# Side-chain replacements in a minibinder against a DUF4143 domain

The binder covered an exposed strand edge, and the aromatic surface and loops beside it, on a DUF4143 domain-containing protein from Lachnospiraceae. All structures and changes in binding were computed rather than measured.

Target sequence: MSLLLVDKPSALLENAVAVYLKRRFGEEVYYFKSTQTGIDIDFFIPGEECAIQVAYSLETEEDRETKSLVSFAEKTKGIRRLIIVTNEGERTITKDGLTIEVIPAYKFILGAAF

Starting binder, 64 residues: MDYSPELIARLAAARFPASIRGYRFVRQSVVEIADDVFLVSATYRSRDGRTRVRSRIYRVDDNR

Backbone model:
Amino acid sequence: MSLLLVDKPSALLENAVAVYLKRRFGEEVYYFKSTQTGIDIDFFIPGEECAIQVAYSLETEEDRETKSLVSFAEKTKGIRRLIIVTNEGERTITKDGLTIEVIPAYKFILGAAF
Amino acid sequence: MDYSPELIARLAAARFPASIRGYRFVRQSVVEIADDVFLVSATYRSRDGRTRVRSRIYRVDDNR
């Protein structure tokens, strides 16, 4: 396994999350995108009814990341969990009546969500 | 119009091998490329960094 193929912080963070999720859930983890709605979900885990975005920082990306998650949850019945994995920070965002968990990557890869 | 985790998982369970010769499985993806038309793909990578993709297109119709 090679963890450092890209030197951008966001790509490194996404790769670390991908490695963790693949180890935990195997092949039941999916990238989802719709060219029709613009929904773009980094990791979707159907068996957990969970959609996950990875964002190194939410200072400039919060609107995009939360919008994709909310749109996906509205389009896909049965989604129970919406998660954003960040470099730092831990909180809860409420948007359009939905709860989004923000979890720092170091806790996430230690199993804080699963 | 509305999709479920089970529907998306069923689309993504399209018959991709767990590996292909010289390449290891990396990820699966589901891309809606038009209304109710999905491109489902599996991405594989060799040890020297080359990439191969296997893809199928599915059209999903609602049952009445």
């Amino acid at each position: 396994m090679s963890l450092l193929l890209v030197d951008k912080p966001s790509a490194l963070l996404e790769n670390a999350v991908a490695v963790y999720l693949k180890r935990r859930f195997g092949e039941e983890v999916y990238y989802f995108k719709s060219t029709q709605t613009g929904i773009d979900i980094d990791f979707f885990i159907p068996g957990e009814e969970c959609a996950i975005q990875v964002a190194y920082s939410l200072e400039t990306e919060e609107d995009r990341e939360t919008k994709s998650l909310v749109s996906f949850a509205e389009k896909t019945k049965g989604i129970r969990r919406l998660i954003i994995v960040t470099n730092e920070g831990e909180r809860t965002i409420t948007k359009d009546g939905l709860t989004i968990e923000v979890i720092p990557a170091y806790k996430f890869i230690l199993g804080a969500a699963f | 119009m509305d999709y479920s985790p089970e529907l998306i998982a069923r689309l993504a369970a399209a018959r991709f091998p767990a590996s292909i010769r010289g390449y290891r499985f990396v990820r699966q993806s589901v891309v809606e490329i038009a209304d109710d038309v999905f491109l489902v793909s599996a991405t594989y990578r060799s040890r020297d960094g080359r990439t191969r993709v296997r893809s199928r297109i599915y059209r999903v119709d609602d049952n009445r």

The binder's first strand paired with target Tyr31 and Lys33, while its helix lay across target Tyr30, Phe44 and Pro46. Each mutant was compared with the parent sequence, the best design up to that point. Residues are the binder's unless assigned to the target.

## Arginine 27 to methionine and glutamate 32 to leucine

After these replacements, predicted affinity was far lower, and no reliable complex emerged. Arg27 had only grazed target Tyr31, but Glu32 had hydrogen-bonded to target Ser34 and paired with the target backbone. Leucine lacks a polar side chain, a plausible but unisolated cause.

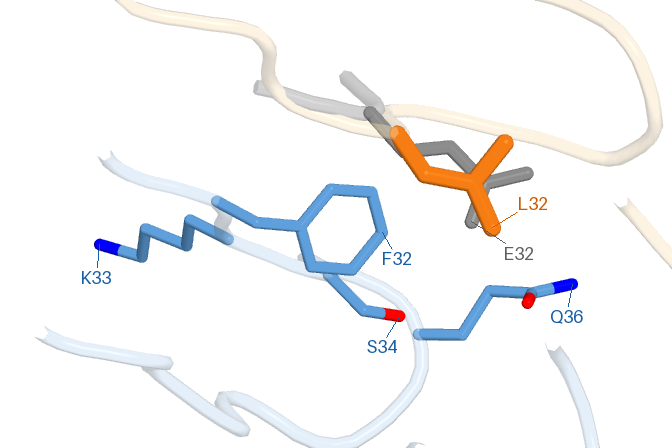
Glutamate 32 to leucine near target Ser34 and Gln36, with the old side chain gray, the new orange and target residues blue. Dashes in these pictures mark polar contacts in a single prediction; the text follows the consensus of the predictions, so the two can differ.

## Isoleucine 8 to serine and isoleucine 33 to serine

Predicted affinity with both serines stood far below the parent's, without a credible pose. Helical Ile8 had rested on target Phe44, a nonpolar contact that serine would fill poorly. Ile33 had bonded to target Thr35 and Gln36 through its backbone.

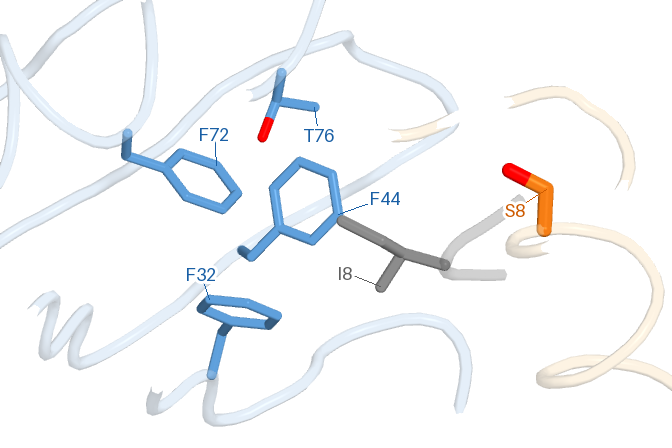
Isoleucine 8 to serine, overlaid on the parent pose, near target Phe32 and Phe44.

## Glutamine 28 to tryptophan

In our computational screen, tryptophan at this strand position was predicted to leave binding about unchanged. Like glutamine, it lay against target Tyr30 and bonded to the backbones of target Glu27 and Tyr31, suggesting room for bulk. Tyr3 gained a hydrogen bond to target Ser34, but the parent was retained.

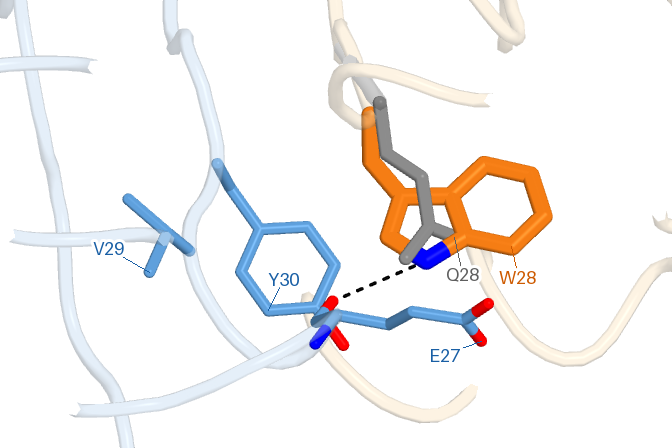
Glutamine 28 to tryptophan beside target Glu27 and Tyr30.

## Phenylalanine 25 to glutamine

When Gln25 was modeled, the complex was greatly destabilized and had no dependable arrangement. Phe25, in the first strand, had leaned on target Glu27. Its ring may have supported that contact or the binder's own fold.

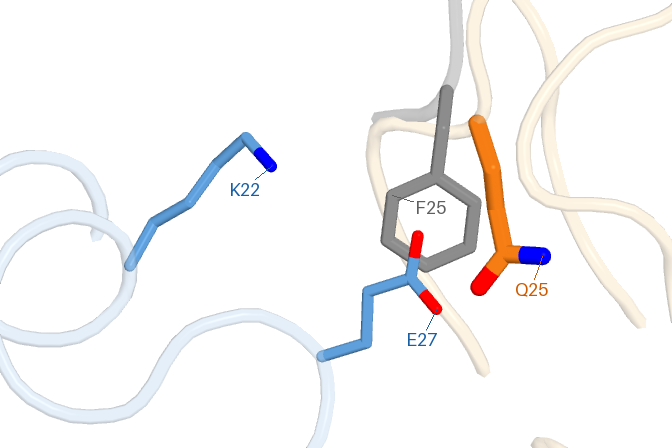
Phenylalanine 25 to glutamine, overlaid on the parent pose, near target Lys22 and Glu27.

## Valine 30 to serine and glutamate 32 to serine

After these replacements, predicted affinity fell sharply and the binder could not be placed reliably. Both residues had paired with the target strand, and Val30 had touched target Phe32. Serine favors strands less than valine and has less reach than glutamate, so either change could have mattered.

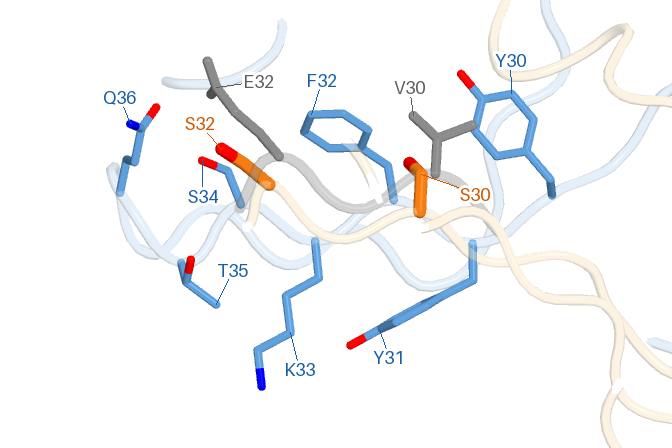
Valine 30 to serine and glutamate 32 to serine along target Tyr30 to Gln36.

## Proline 5 to glutamine and glutamine 28 to alanine

Predicted affinity with Gln5 and Ala28 stood far above the parent's, and this mutant became the parent sequence. Gln5, in the amino-terminal loop, gave up proline's contacts with target Phe44, Pro46 and Thr76. Ala28 lost the bond to target Glu27 but still met target Tyr30 and paired with target Tyr31.

Meanwhile, Ser4 reached target Thr76 and Lys77 and Leu11 reached target Tyr30, while Tyr3 lost backbone bonds and Ile8 left target Phe44. The loop and helix may have settled more favorably, although neither replacement could be credited alone.

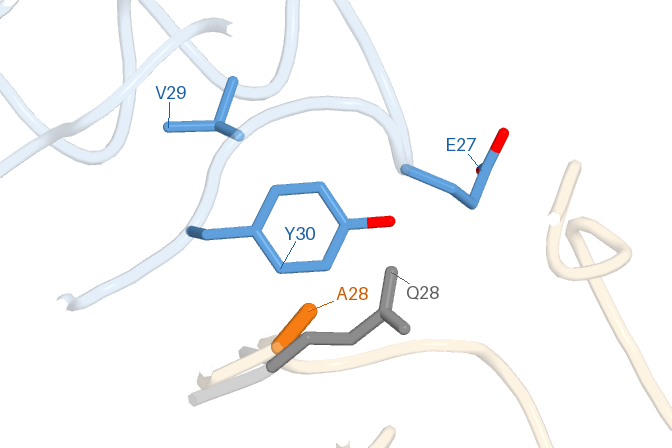
Glutamine 28 to alanine beside target Glu27 and Tyr30.

## Serine 29 to glutamate

Glutamate here was predicted to weaken binding greatly. It touched target Tyr31 as serine had, but the binder shifted. A longer, charged side chain may have suited this part of the paired strand poorly.

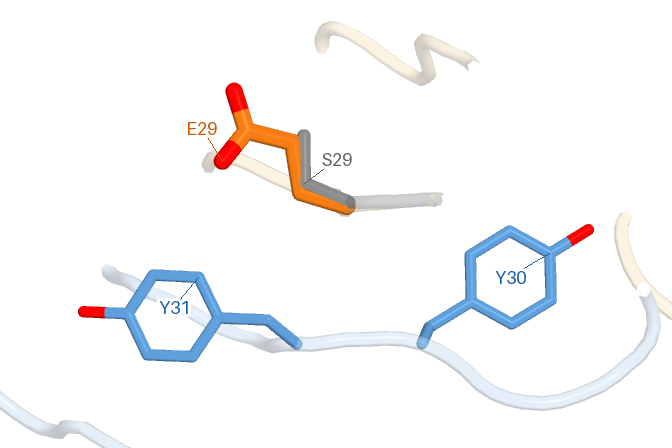
Serine 29 to glutamate beside target Tyr30 and Tyr31.

## Leucine 11 to alanine and arginine 15 to isoleucine

When Ala11 and Ile15 were modeled, the complex was strongly destabilized and the binder moved. Leu11 had bridged target Tyr30, Phe44 and Pro46, and Arg15, in the following loop, had formed a salt bridge with target Glu28. Neither new residue held a contact, consistent with lost nonpolar reach and lost charge.

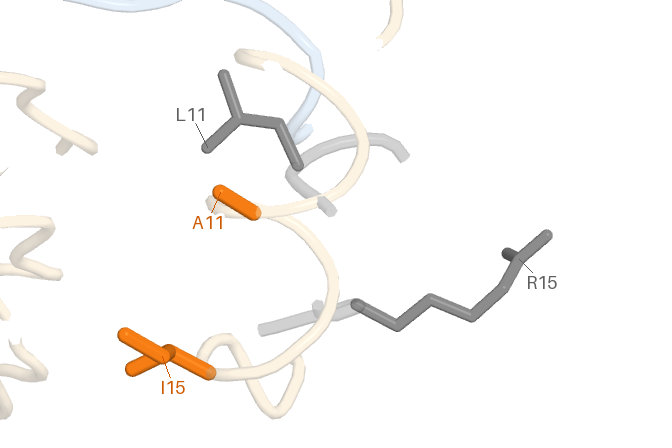
Leucine 11 to alanine and arginine 15 to isoleucine, with the parent overlaid on the new pose.

## Alanine 14 to leucine and alanine 28 to valine

After these replacements, predicted affinity was far lower, with no trustworthy pose. Ala14, in a loop, had brushed target Tyr30, against which Ala28 also lay. Crowding was possible, although tryptophan's earlier fit argued against a simple size limit at position 28.

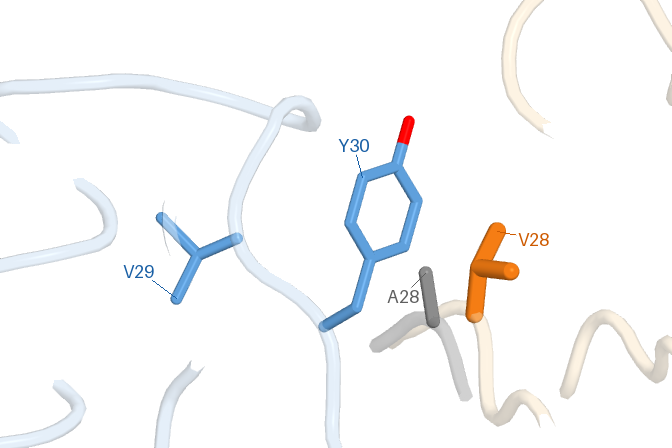
Alanine 28 to valine near target Val29 and Tyr30.

## Alanine 12 to arginine

Predicted affinity with Arg12 stood above the parent's, and the replacement was carried forward. Alanine had no lasting target contact in this parent, whereas arginine extended from the helix to target Pro46 and Gly47. Its length probably helped, and its charge may have suited nearby target Glu49.

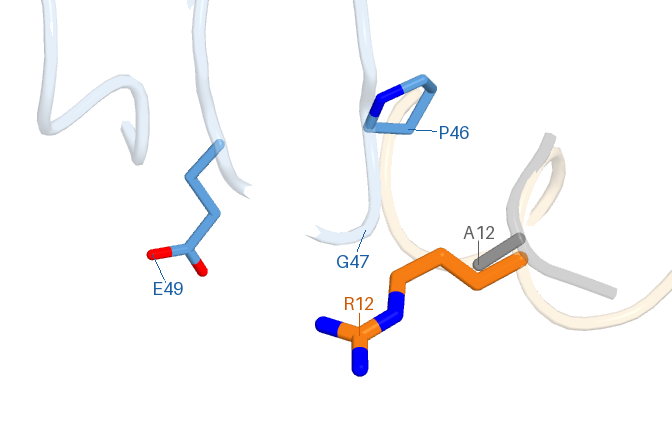
Alanine 12 to arginine near target Pro46, Gly47 and Glu49.

## Serine 29 to glutamate with Arg12 present

In this background, Glu29 was predicted to weaken binding greatly. It kept the contact with target Tyr31 and added a salt bridge to target Lys33, while Phe16 met target Tyr30. These gains left the decline unexplained.

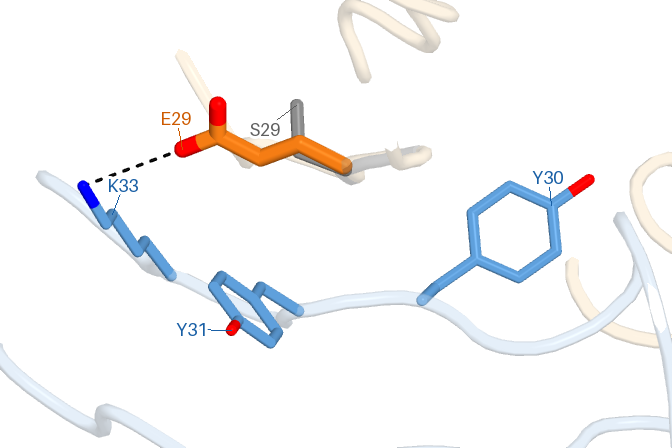
Serine 29 to glutamate near target Tyr31 and Lys33.

## Leucine 11 to phenylalanine and phenylalanine 16 to leucine

When Phe11 and Leu16 were modeled, the complex was greatly destabilized and the pose changed. Phe11 retained target Tyr30 but lost target Phe44 and Pro46. Leu16 lost faint contacts with target Glu27 and Tyr30, and Arg15's salt bridge disappeared. Leucine may have fitted position 11 better than a smaller or larger residue, though neither was tested alone.

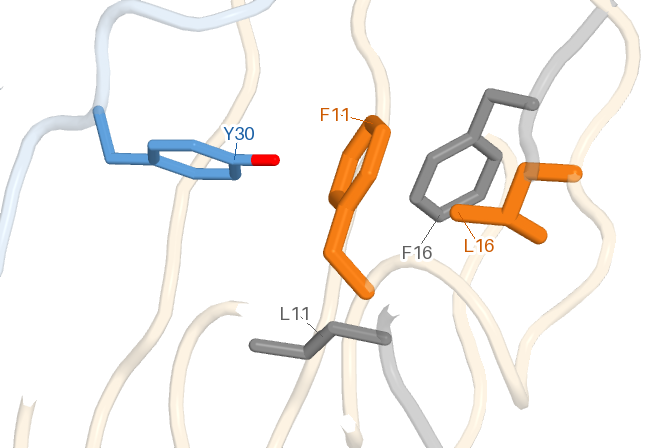
Leucine 11 to phenylalanine and phenylalanine 16 to leucine near target Tyr30, with the parent overlaid on the new pose.

## Phenylalanine 25 to leucine and alanine 28 to valine

After these replacements, predicted affinity dropped steeply and no convincing complex formed. Phe25 had touched target Glu27 and bonded through its backbone to target Lys22. Leucine, like glutamine earlier, removed the ring, but Val28 beside target Tyr30 could also have been responsible.

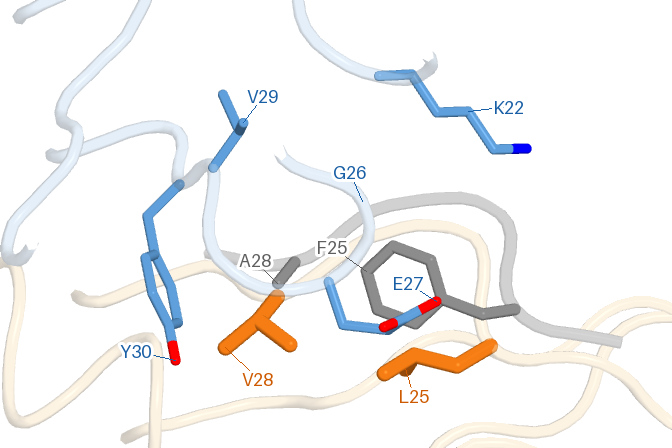
Phenylalanine 25 to leucine and alanine 28 to valine, overlaid on the parent pose, near target Glu27 and Tyr30.

## Glutamine 5 to isoleucine and alanine 28 to isoleucine

Predicted affinity with both isoleucines stood far below the parent's. Gln5 had by then touched target Lys77; Ile5 bonded to that residue's backbone and reached target Pro46, Glu49, Gly78 and Ile79. Ile28 preserved alanine's contacts. Asp2 and Ser4 lost their hold around target Lys77, perhaps offsetting the added packing.

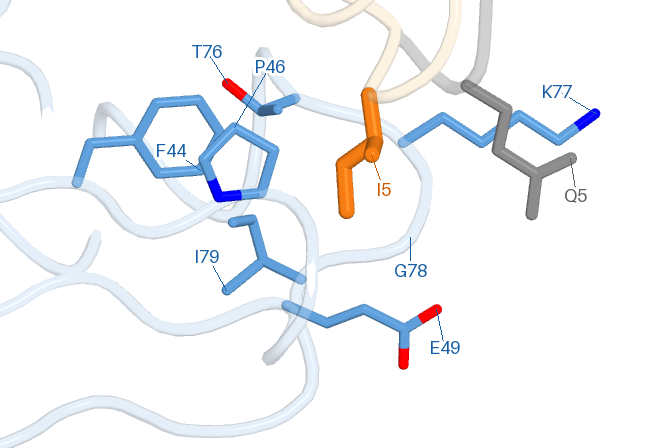
Glutamine 5 to isoleucine among target Pro46, Glu49, Lys77 and Ile79.

## Phenylalanine 16 to leucine and alanine 28 to serine

Leu16 with Ser28 was predicted to weaken binding greatly, leaving the pose uncertain. Both original residues had bordered target Tyr30, Phe16 only lightly. Losing a ring and adding a hydroxyl may have made their surface less suited to that aromatic residue.

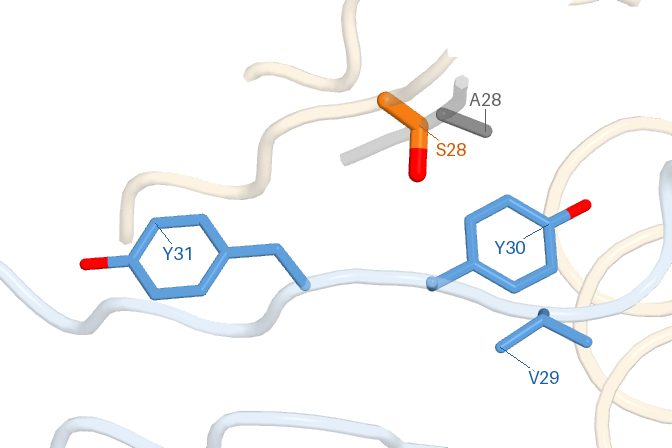
Alanine 28 to serine, overlaid on the parent pose, beside target Tyr30 and Tyr31.

## Glutamine 5 to proline and isoleucine 57 to leucine

When Pro5 and Leu57 were modeled, the complex was severely destabilized and lacked a reliable pose. Proline replaced the glutamine touching target Lys77 and may have restricted the loop again. Ile57, in the third strand, had no persistent target contact, but its replacement could have disturbed the fold.

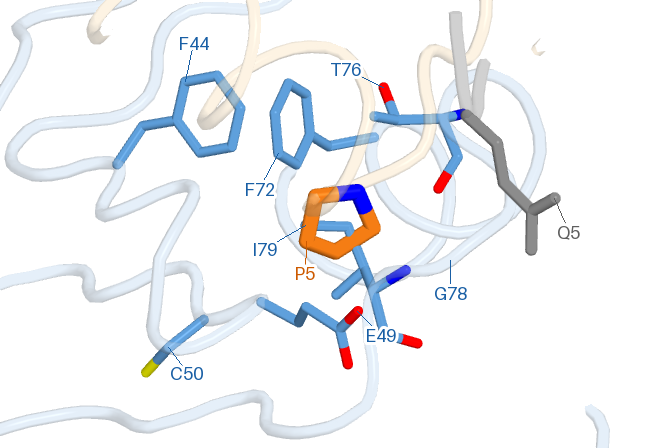
Glutamine 5 to proline, overlaid on the parent pose, near target Phe44, Thr76 and Ile79.

## Aspartate 62 to arginine

After this charge reversal near the carboxyl terminus, predicted affinity was far lower. Neither residue held a target contact, yet the binder shifted, and Asp2 and Ser4 lost contacts around target Lys77. Repulsion from the target's lysine-rich loop was possible, but the contacts did not establish it.

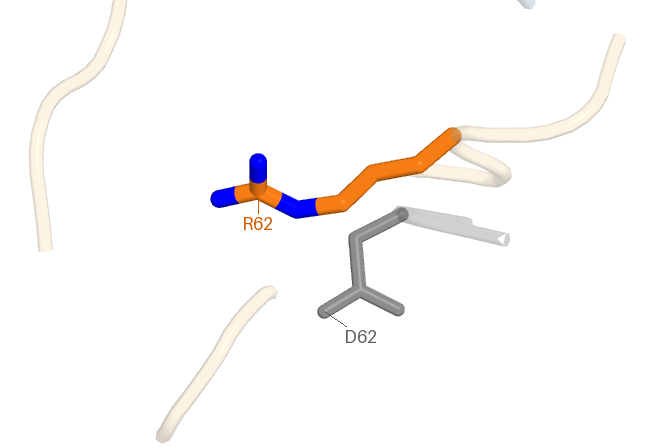
Aspartate 62 to arginine, with the parent overlaid on the new pose.

## Phenylalanine 38 to tyrosine and aspartate 62 to glutamate

Predicted affinity with Tyr38 and Glu62 stood above the parent's, and both were kept. Tyr38, in the second strand, preserved the aromatic contact with target Phe32. Glu62, longer than aspartate, gained a hydrogen bond to the backbone of target Lys77. Asp2 and Ser4 again lost contacts, but Glu6 met target Lys77, and Leu7 and Ile8 met target Phe44. The benefit could not be divided between the replacements.

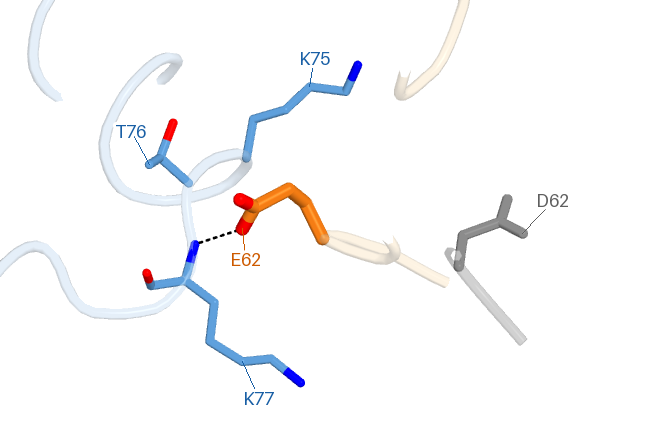
Aspartate 62 to glutamate beside target Lys75, Thr76 and Lys77.

## Serine 29 to glutamate with Tyr38 and Glu62 present

Here Glu29 was predicted to weaken binding, though less severely than before. Like serine, it contacted only target Tyr31. The penalty thus appeared with or without a salt bridge, and its cause remained unclear.

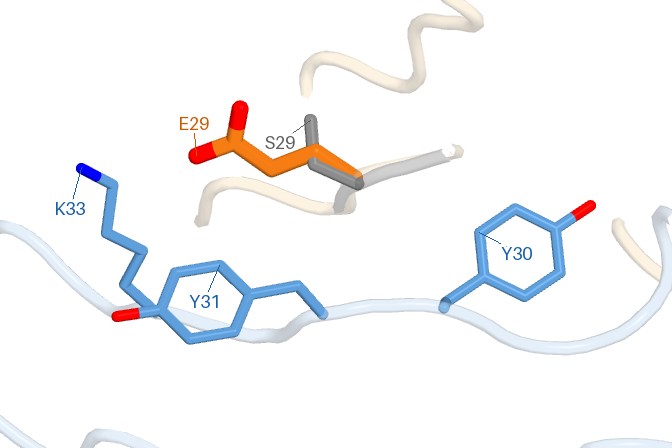
Serine 29 to glutamate near target Tyr30, Tyr31 and Lys33.

## The resulting design

The best design carried Gln5, Arg12, Ala28, Tyr38 and Glu62. It had a confidently modeled interface and was predicted to bind far better than the starting binder.

Final sequence: MDYSQELIARLRAARFPASIRGYRFVRASVVEIADDVYLVSATYRSRDGRTRVRSRIYRVDENR

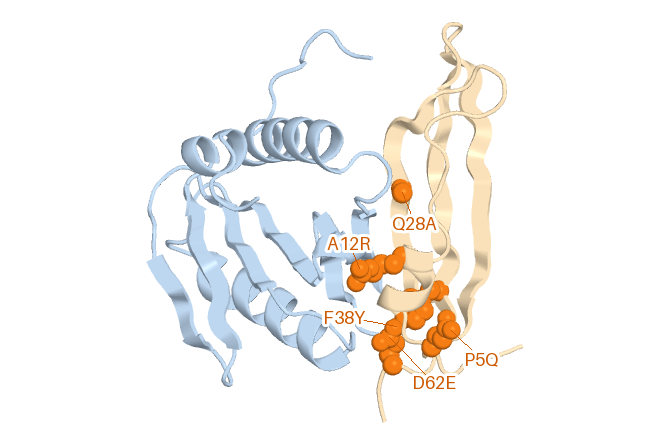
The final complex, with the target pale blue, the binder pale orange and side chains differing from the start as orange spheres.

## What the predictions favored

The predictions favored a strand paired with target Tyr31, Lys33 and Thr35 through binder positions 28, 30 and 32. Its preferred side chains were Phe25, Ala28, Ser29, Val30 and Glu32, the last reaching target Ser34 and Lys75. Beside it, nonpolar Leu7, Ile8 and Leu11 covered target Tyr30, Phe44 and Pro46, and an aromatic ring at position 38 met target Phe32. Long, charged residues suited the rim: Arg12 and Arg15 formed salt bridges with target Glu49 and Glu28, and Glu62 reached the backbone of target Lys77.

The clearest choices to avoid were glutamine at position 25, glutamate at 29 and arginine at 62. Evidence from paired replacements also argued, less directly, against proline or isoleucine at 5, valine, isoleucine or serine at 28, and altering Ile8, Leu11, Arg15, Phe16, Val30 or Glu32.